Mutational analysis of a minibinder for phosphinothricin acetyltransferase

The target is phosphinothricin acetyltransferase from Bacteroidales.

Target sequence: MENVELKEMTPADLEFVKEVYDYYILHSTAVFYLHPLTISELGENIRLGDPRYLAYTIHANNQRCGFCYISKFKPKEAFDVTVEITVYLTPSAGGKGIGYAAMQQFEPRIWEAGFHNIVALITGENTASVRLFEKCGYTECARIKQVARKFDRLLDLLIYQKLRAS

Starting binder sequence: SPSKEEMKEIIAALFKFIRRLRRSYKPEGDDEIDRILEKMVKLAEELLKKFKNGGISPEEYRKYLREFARLVDEFKEERAKSN

Computed backbone of the complex, before any changes:
């Protein structure tokens, strides 16, 4: 059984985060970015040091193997009750229940921070991500067909959500 | 290992991180938190100085980042006492 722990992400982790992102950007449709992000762009997107926008590295058996964070859903104050969630594991860490274990630790912290709605944006063919979020109790609320192009193919965008329990 | 350009960007991110921590923390509440934040600033300033003054070896760079991570852990532990 994998011992999964979340540690607060710092700028010291950004080289690792970029490395994982670059892998998925270049070799998959799981990420809609077409080109690697700079360290500067990652540091802006993840908003490290802001307690409202939680960011963690994921560790299994004391080895860093992924990351997760929340970000603004839209840049208008009315949407501040909603966050977008991002979770990625290194390729070697996939398929071992680590993502689920990380989510079980991450979600309570998101609710404690006061948010109402967690939204996941998933490429339509990313069945591993869909299975992860469905296992975590998220439900599909939208499918936008053929909204993106990558690798000369049109891709669907799935939107999954989980609402704070009453 | 990060490139020289990536090191520059990470160093800038350290300063932004410290500023965000300082903004989000109530300054009247804990002298120990302020001390830890000042240690983070001094460490980041020392790293920046070495980077500008002829560069820094990857080994030395990683030592600075490990020490910074340790200070963040110390900050988190101290913050938990205040909550």
């Amino acid at each position: 059984m994998e011992n999964v722990e979340l540690k607060e992400m710092t700028p010291a982790d950004l080289e690792f985060v970029k490395e994982v992102y670059d892998y998925y950007i270049l070799h998959s449709t799981a990420v809609f970015y077409l080109h690697p992000l700079t360290i500067s762009e990652l540091g802006e997107n993840i908003r490290l040091g802001d307690p409202r926008y939680l960011a963690y590295t994921i560790h299994a058996n004391n080895q860093r193997c992924g990351f997760c964070y929340i970000s603004k859903f839209k840049p208008k104050e009315a949407f501040d009750v909603t966050v977008e969630i991002t979770v990625y594991l290194t390729p070697s860490a996939g398929g071992k229940g680590i993502g689920y274990a990380a989510m079980q630790q991450f979600e309570p912290r998101i609710w404690e921070a006061g948010f109402h709605n967690i939204v996941a944006l998933i490429t339509g063919e990313n069945t591993a991500s869909v299975r992860l979020f469905e296992k975590c109790g998220y439900t599909e609320c939208a499918r936008i067909k053929q909204v993106a192009r990558k690798f000369d193919r049109l891709l669907d965008l799935l939107i999954y959500q989980k609402l704070r329990a009453s | 290992s990060p490139s020289k350009e990536e090191m520059k960007e990470i160093i800038a991110a350290l300063f932004k991180f410290i500023r965000r921590l300082r903004r989000s923390y109530k300054p009247e509440g804990d002298d120990e938190i302020d001390r830890i934040l000042e240690k983070m600033v001094k460490l980041a300033e020392e790293l920046l100085k070495k980077f500008k003054n002829g560069g820094i070896s990857p080994e030395e760079y990683r030592k600075y980042l490990r020490e910074f991570a340790r200070l963040v852990d110390e900050f988190k532990e101290e913050r938990a006492k205040s909550n």

All structures and binding outcomes described here are computed predictions, not experimental measurements.

Mutant 1. F17A removes a ring on binder helix 1 that packs against target T10, P11, L48 and G49. The mutation is predicted to impair binding severely, and the starting design remains the current lead. No reliable complex emerges, suggesting that the ring anchors the binder by spanning two stretches of the target.

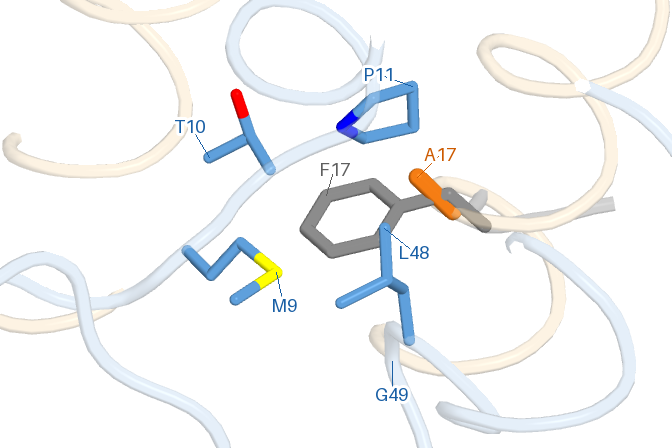
F17A, overlaid on the starting pose, near target T10, P11, L48 and G49, with the old side chain gray, the new one orange and target residues blue. In every panel, a dashed line is a polar contact in that particular model; some don't hold up in repeat predictions, and the text doesn't count them.

Mutant 2. P2I, A13L and R20K alter a loop proline touching target E15, and helix 1 residues contacting target P11 (A13) and E44 and R47–G49 (R20). This mutant outperforms in silico and becomes the current lead. I2 stays on E15, while L13 additionally reaches target G43. K20 keeps the hydrogen bond to the L48 backbone, giving up the E44 salt bridge but escaping the like charge of R47. Fuller packing and less repulsion may both contribute.

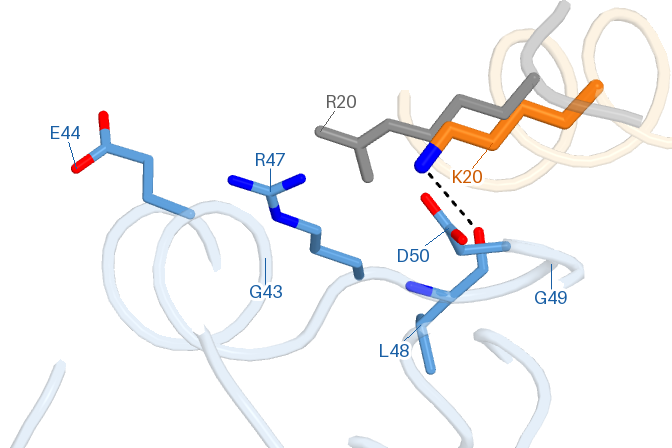
R20K beside target E44, R47, L48 and G49.

Mutant 3. A69N replaces a helix 3 alanine that only grazes target A12. Binding is predicted to improve, and the mutation is carried forward. N69 hydrogen-bonds to target T10 and D13. Its short amide probably suits this spot because it engages a hydroxyl and a carboxylate that alanine leaves unused.

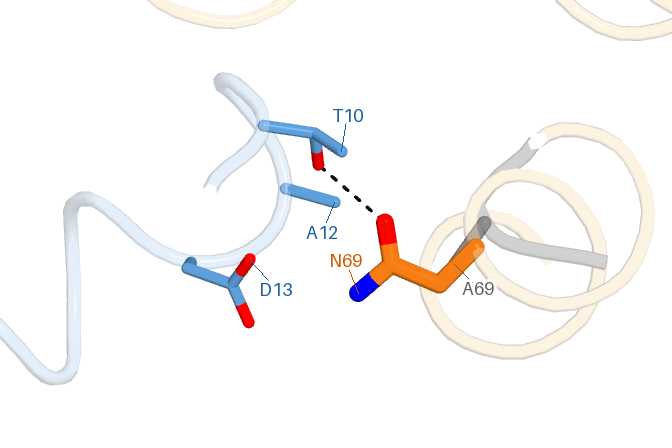
A69N with target T10, A12 and D13.

Mutant 4. I2R and N69K put positive charges in place of the isoleucine on target E15 and the asparagine bonded to target T10 and D13. The pair underperforms the current lead in silico. R2 finds no stable partner. K69 forms a salt bridge with D13, but loses the T10 hydrogen bond and approaches target R64, whose like charge may offset the new attraction.

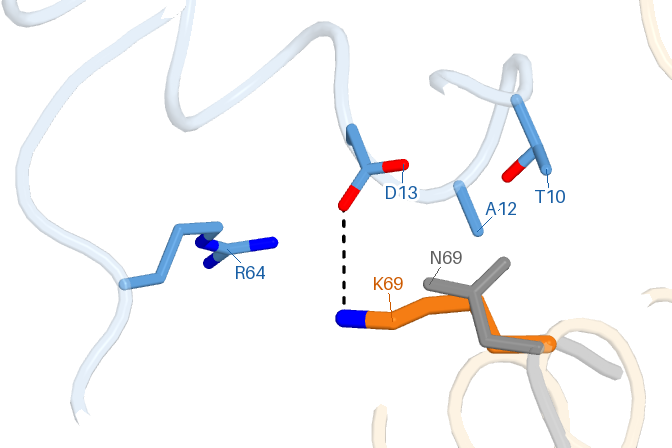
N69K among target T10, A12, D13 and R64.

Mutant 5. I10Y, L14W and K20T change three helix 1 residues: I10 packs on target P11 and I39, L14 on P11, and K20 bonds to the target L48 backbone. Predicted binding is greatly impaired. Y10 reaches target L14 and E15 and W14 stays on P11, but T20 lacks the backbone bond and binder N69 loses both hydrogen bonds. The two large rings may shift the binder, and threonine is probably too short to replace lysine.

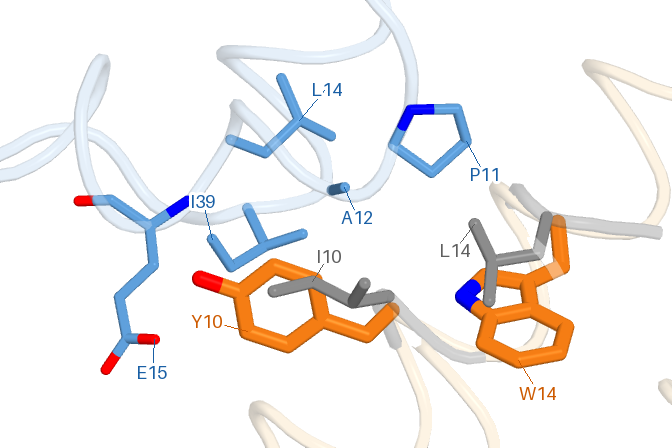
I10Y and L14W near target P11, L14, E15 and I39.

Mutant 6. L14E and F68L affect the helix 1 leucine on target P11 and a helix 3 ring that brushes target T10 and A12. In silico, the mutant underperforms by a wide margin and yields no dependable pose. A carboxylate against nonpolar proline is a plausible cause, although shrinking F68 could also disturb the binder's own packing.

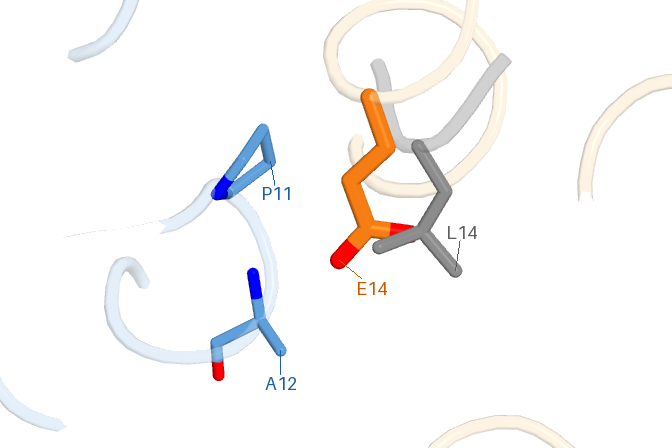
L14E next to target P11 and A12.

Mutant 7. L13M and L65Q exchange leucines that rest on target P11 and A12, from helices 1 and 3 respectively. Together they are predicted to impair binding. M13 spreads over target P11, L14, I39 and G43, and Q65 adds a hydrogen bond to target D13. Binder I10 leaves P11 and binder R62 loses its salt bridge to target E15, but the contacts do not clearly explain the decline.

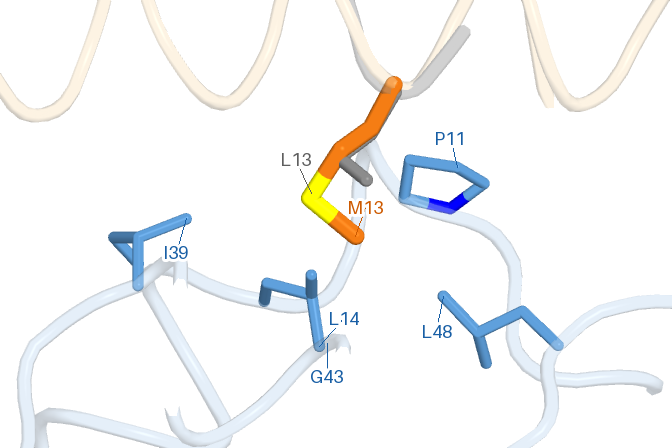
L13M with target P11, L14, I39 and G43.

Mutant 8. L14M and E28L modify the leucine on target P11 and a loop glutamate with no lasting target contact. Predicted binding is essentially unchanged, and neither is kept. M14 still covers P11, while L28 makes no steady contact either. Another nonpolar chain of similar size appears adequate at position 14.

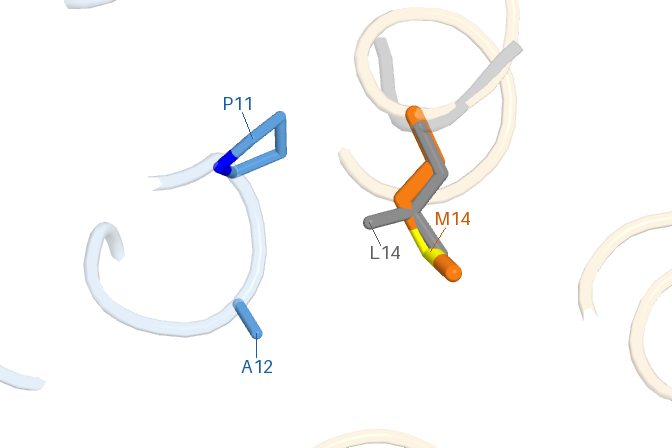
L14M beside target P11 and A12.

Mutant 9. E6H and F17Y alter a helix 1 glutamate lying on target I39 and the ring on target T10, P11, L48 and G49. The result matches the current lead in silico and is not adopted. Y17 preserves all four contacts. H6 adds a hydrogen bond to target E15 and packing on target K18, perhaps balanced by the loss of binder R62's salt bridge and of binder I10's contact with P11.

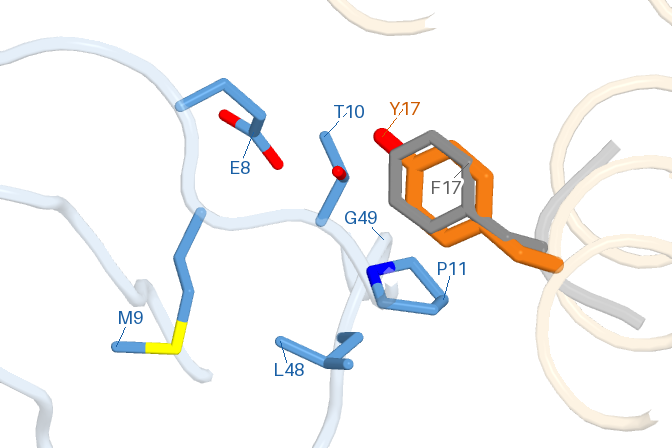
F17Y with target T10, P11, L48 and G49.

Mutant 10. F17L, K20R and L65R replace the same ring, the lysine bonded to target L48 and the leucine on target A12. The combination is predicted to impair binding drastically, with no credible complex. Because the starting design docks with R20, the likelier causes are the lost ring and a charged side chain against nonpolar A12.

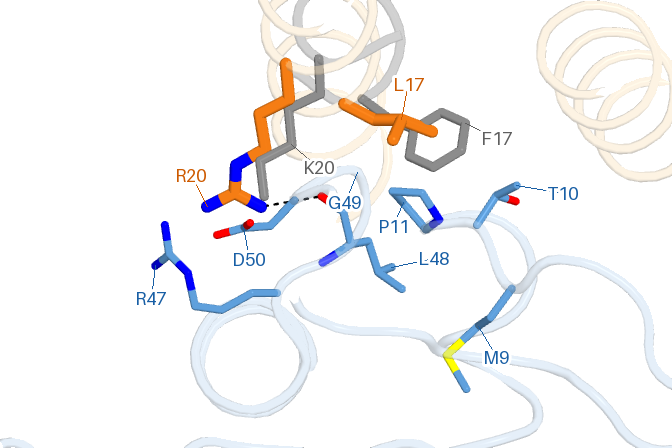
F17L and K20R near target T10, P11 and R47–G49.

Mutant 11. R62F removes a helix 3 arginine that forms a salt bridge with target E15. Predicted binding holds level, so the current lead stands. F62 packs against E15 instead, suggesting that the charge pair is replaceable.

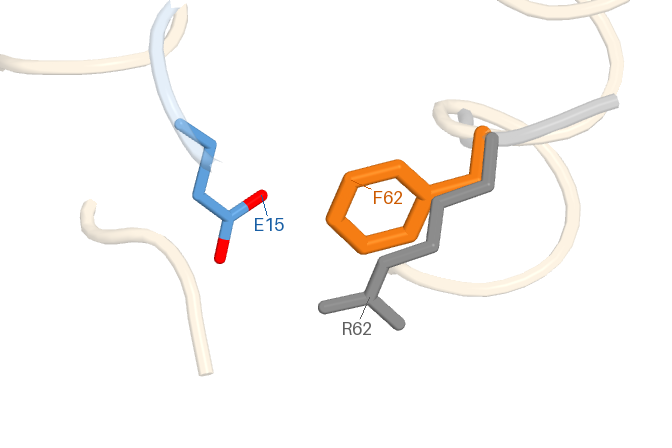
R62F beside target E15.

Mutant 12. E6D, R62N and L65I change the binder residues contacting target I39, E15 and A12, respectively. This mutant underperforms badly in silico. D6 and I65 keep their partners, but N62 has none. Binder K20 also loses its bond to target L48, N69 its bond to target D13, and D73 its salt bridge to target K7. Shorter or differently branched side chains may reseat the helices at the expense of these polar contacts.

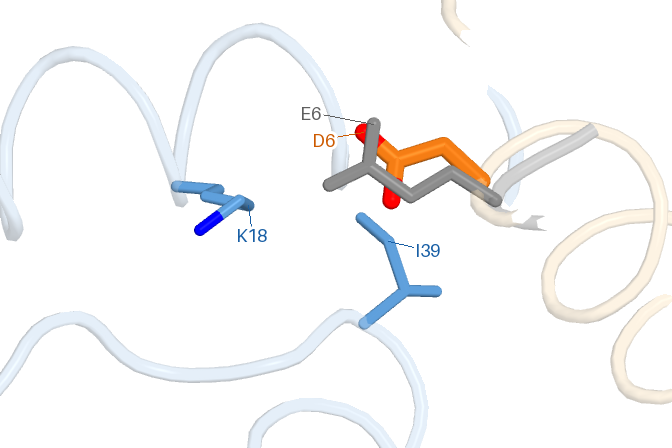
E6D with target K18 and I39.

Mutant 13. L13I, F17V and F68L target the leucine on target P11, the ring spanning target T10, P11, L48 and G49, and the ring skimming T10 and A12. A large impairment of binding is predicted. I13 adds target L14 and I39, but V17 retains only P11 and L48, L68 loses contact, and binder N69 no longer bonds to target D13. Valine is probably too small to stand in for the ring, though all three mutations may contribute.

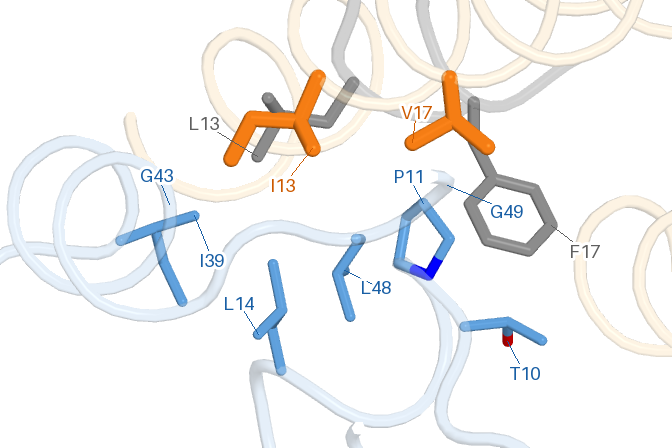
F17V and L13I among target T10, P11, L14, I39, L48 and G49.

Mutant 14. E6Q, L14I and F17L alter helix 1 where it meets target I39, P11 and the four partners of F17, respectively. The mutant underperforms in silico. Q6 and I14 keep their contacts, whereas L17 touches only target T10 and P11. Leucine seems unable to bridge across to target L48 and G49.

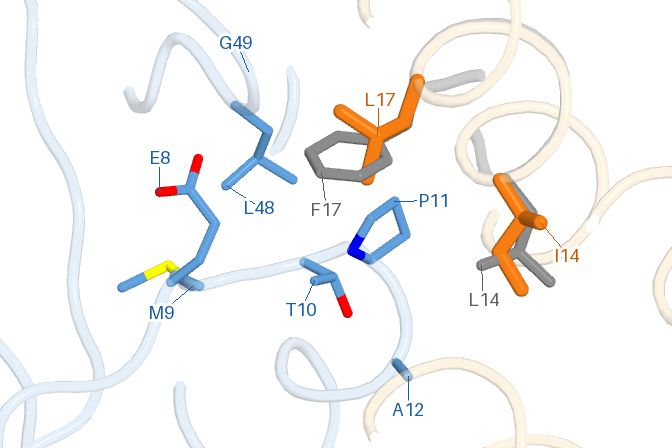
F17L and L14I near target T10, P11, L48 and G49.

Mutant 15. I10V, F17H and V72F replace the isoleucine on target P11 and I39, the ring at position 17, and a helix 3 valine on target T10. Binding is predicted to stay about the same, and the current lead is retained. V10 touches only I39 and H17 only target P11 and L48, while F72 covers target E8 as well as T10. Histidine's flat ring may partly substitute for phenylalanine, or the added packing on helix 3 may compensate.

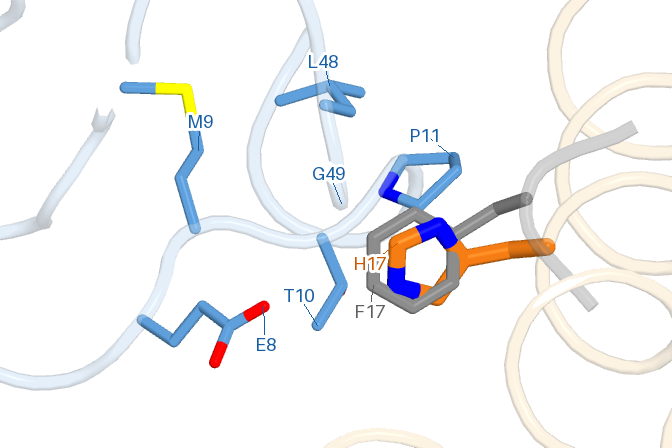
F17H with target T10, P11, L48 and G49.

Mutant 16. F17Y and Y61F add a hydroxyl to the ring on target T10, P11, L48 and G49 and remove one from a helix 3 ring that just reaches target E15. The pair is predicted to improve binding and becomes the current lead. Y17 keeps the same four partners, and F61 has no persistent target contact. Binder E9 gains a hydrogen bond to target S40 and L13 packs on target G43, while I10 leaves P11. Subtle repacking may explain the gain, but neither mutation can be credited alone, and F17Y brings no net benefit in mutant 9.

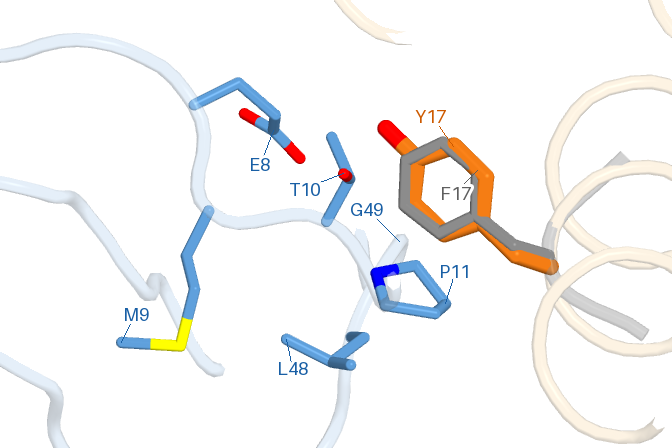
F17Y alongside target T10, P11, L48 and G49.

Mutant 16 is the best design overall. It carries P2I, A13L, F17Y, R20K, Y61F and A69N, has a confidently modelled interface, and far outperforms the starting design in silico.

Final binder sequence: SISKEEMKEIIALLFKYIRKLRRSYKPEGDDEIDRILEKMVKLAEELLKKFKNGGISPEEFRKYLREFNRLVDEFKEERAKSN

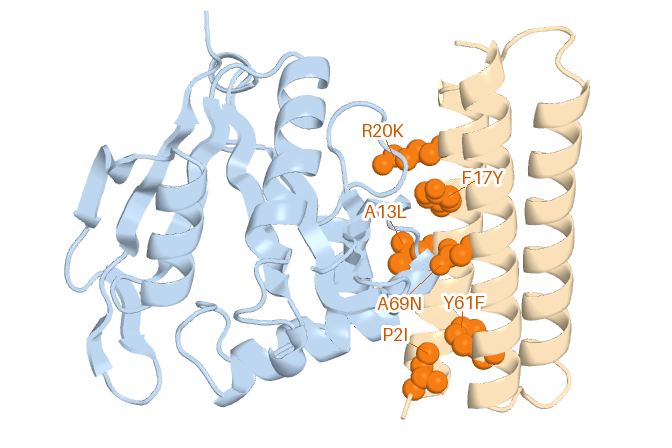
The final complex, with the target pale blue, the binder pale orange and side chains that differ from the start as orange spheres.

The predictions favor a binder that covers target P11 with nonpolar side chains and places polar groups around it. On helix 1, position 17 is best served by phenylalanine or tyrosine, reaching from target T10 and P11 to L48 and G49. Histidine is tolerated in one combination, whereas every mutant with alanine, valine or leucine there underperforms. Leucine at 13 and leucine or methionine at 14 complete the cover, a medium-sized aliphatic residue at 10 meets target I39, and lysine at 20 reaches the target L48 backbone.

On helix 3, the clearest preference is asparagine at 69, bonded to target T10 and D13. Leucine is favored at 65 against target A12, while 62 accepts arginine or phenylalanine beside target E15. Features to avoid, though seen only in combined mutants, are a charge against P11 or A12, large rings at both 10 and 14, and a positive charge near target R64. Additional contacts do not by themselves improve predicted binding, particularly when the hydrogen bonds from positions 20 and 69 are lost.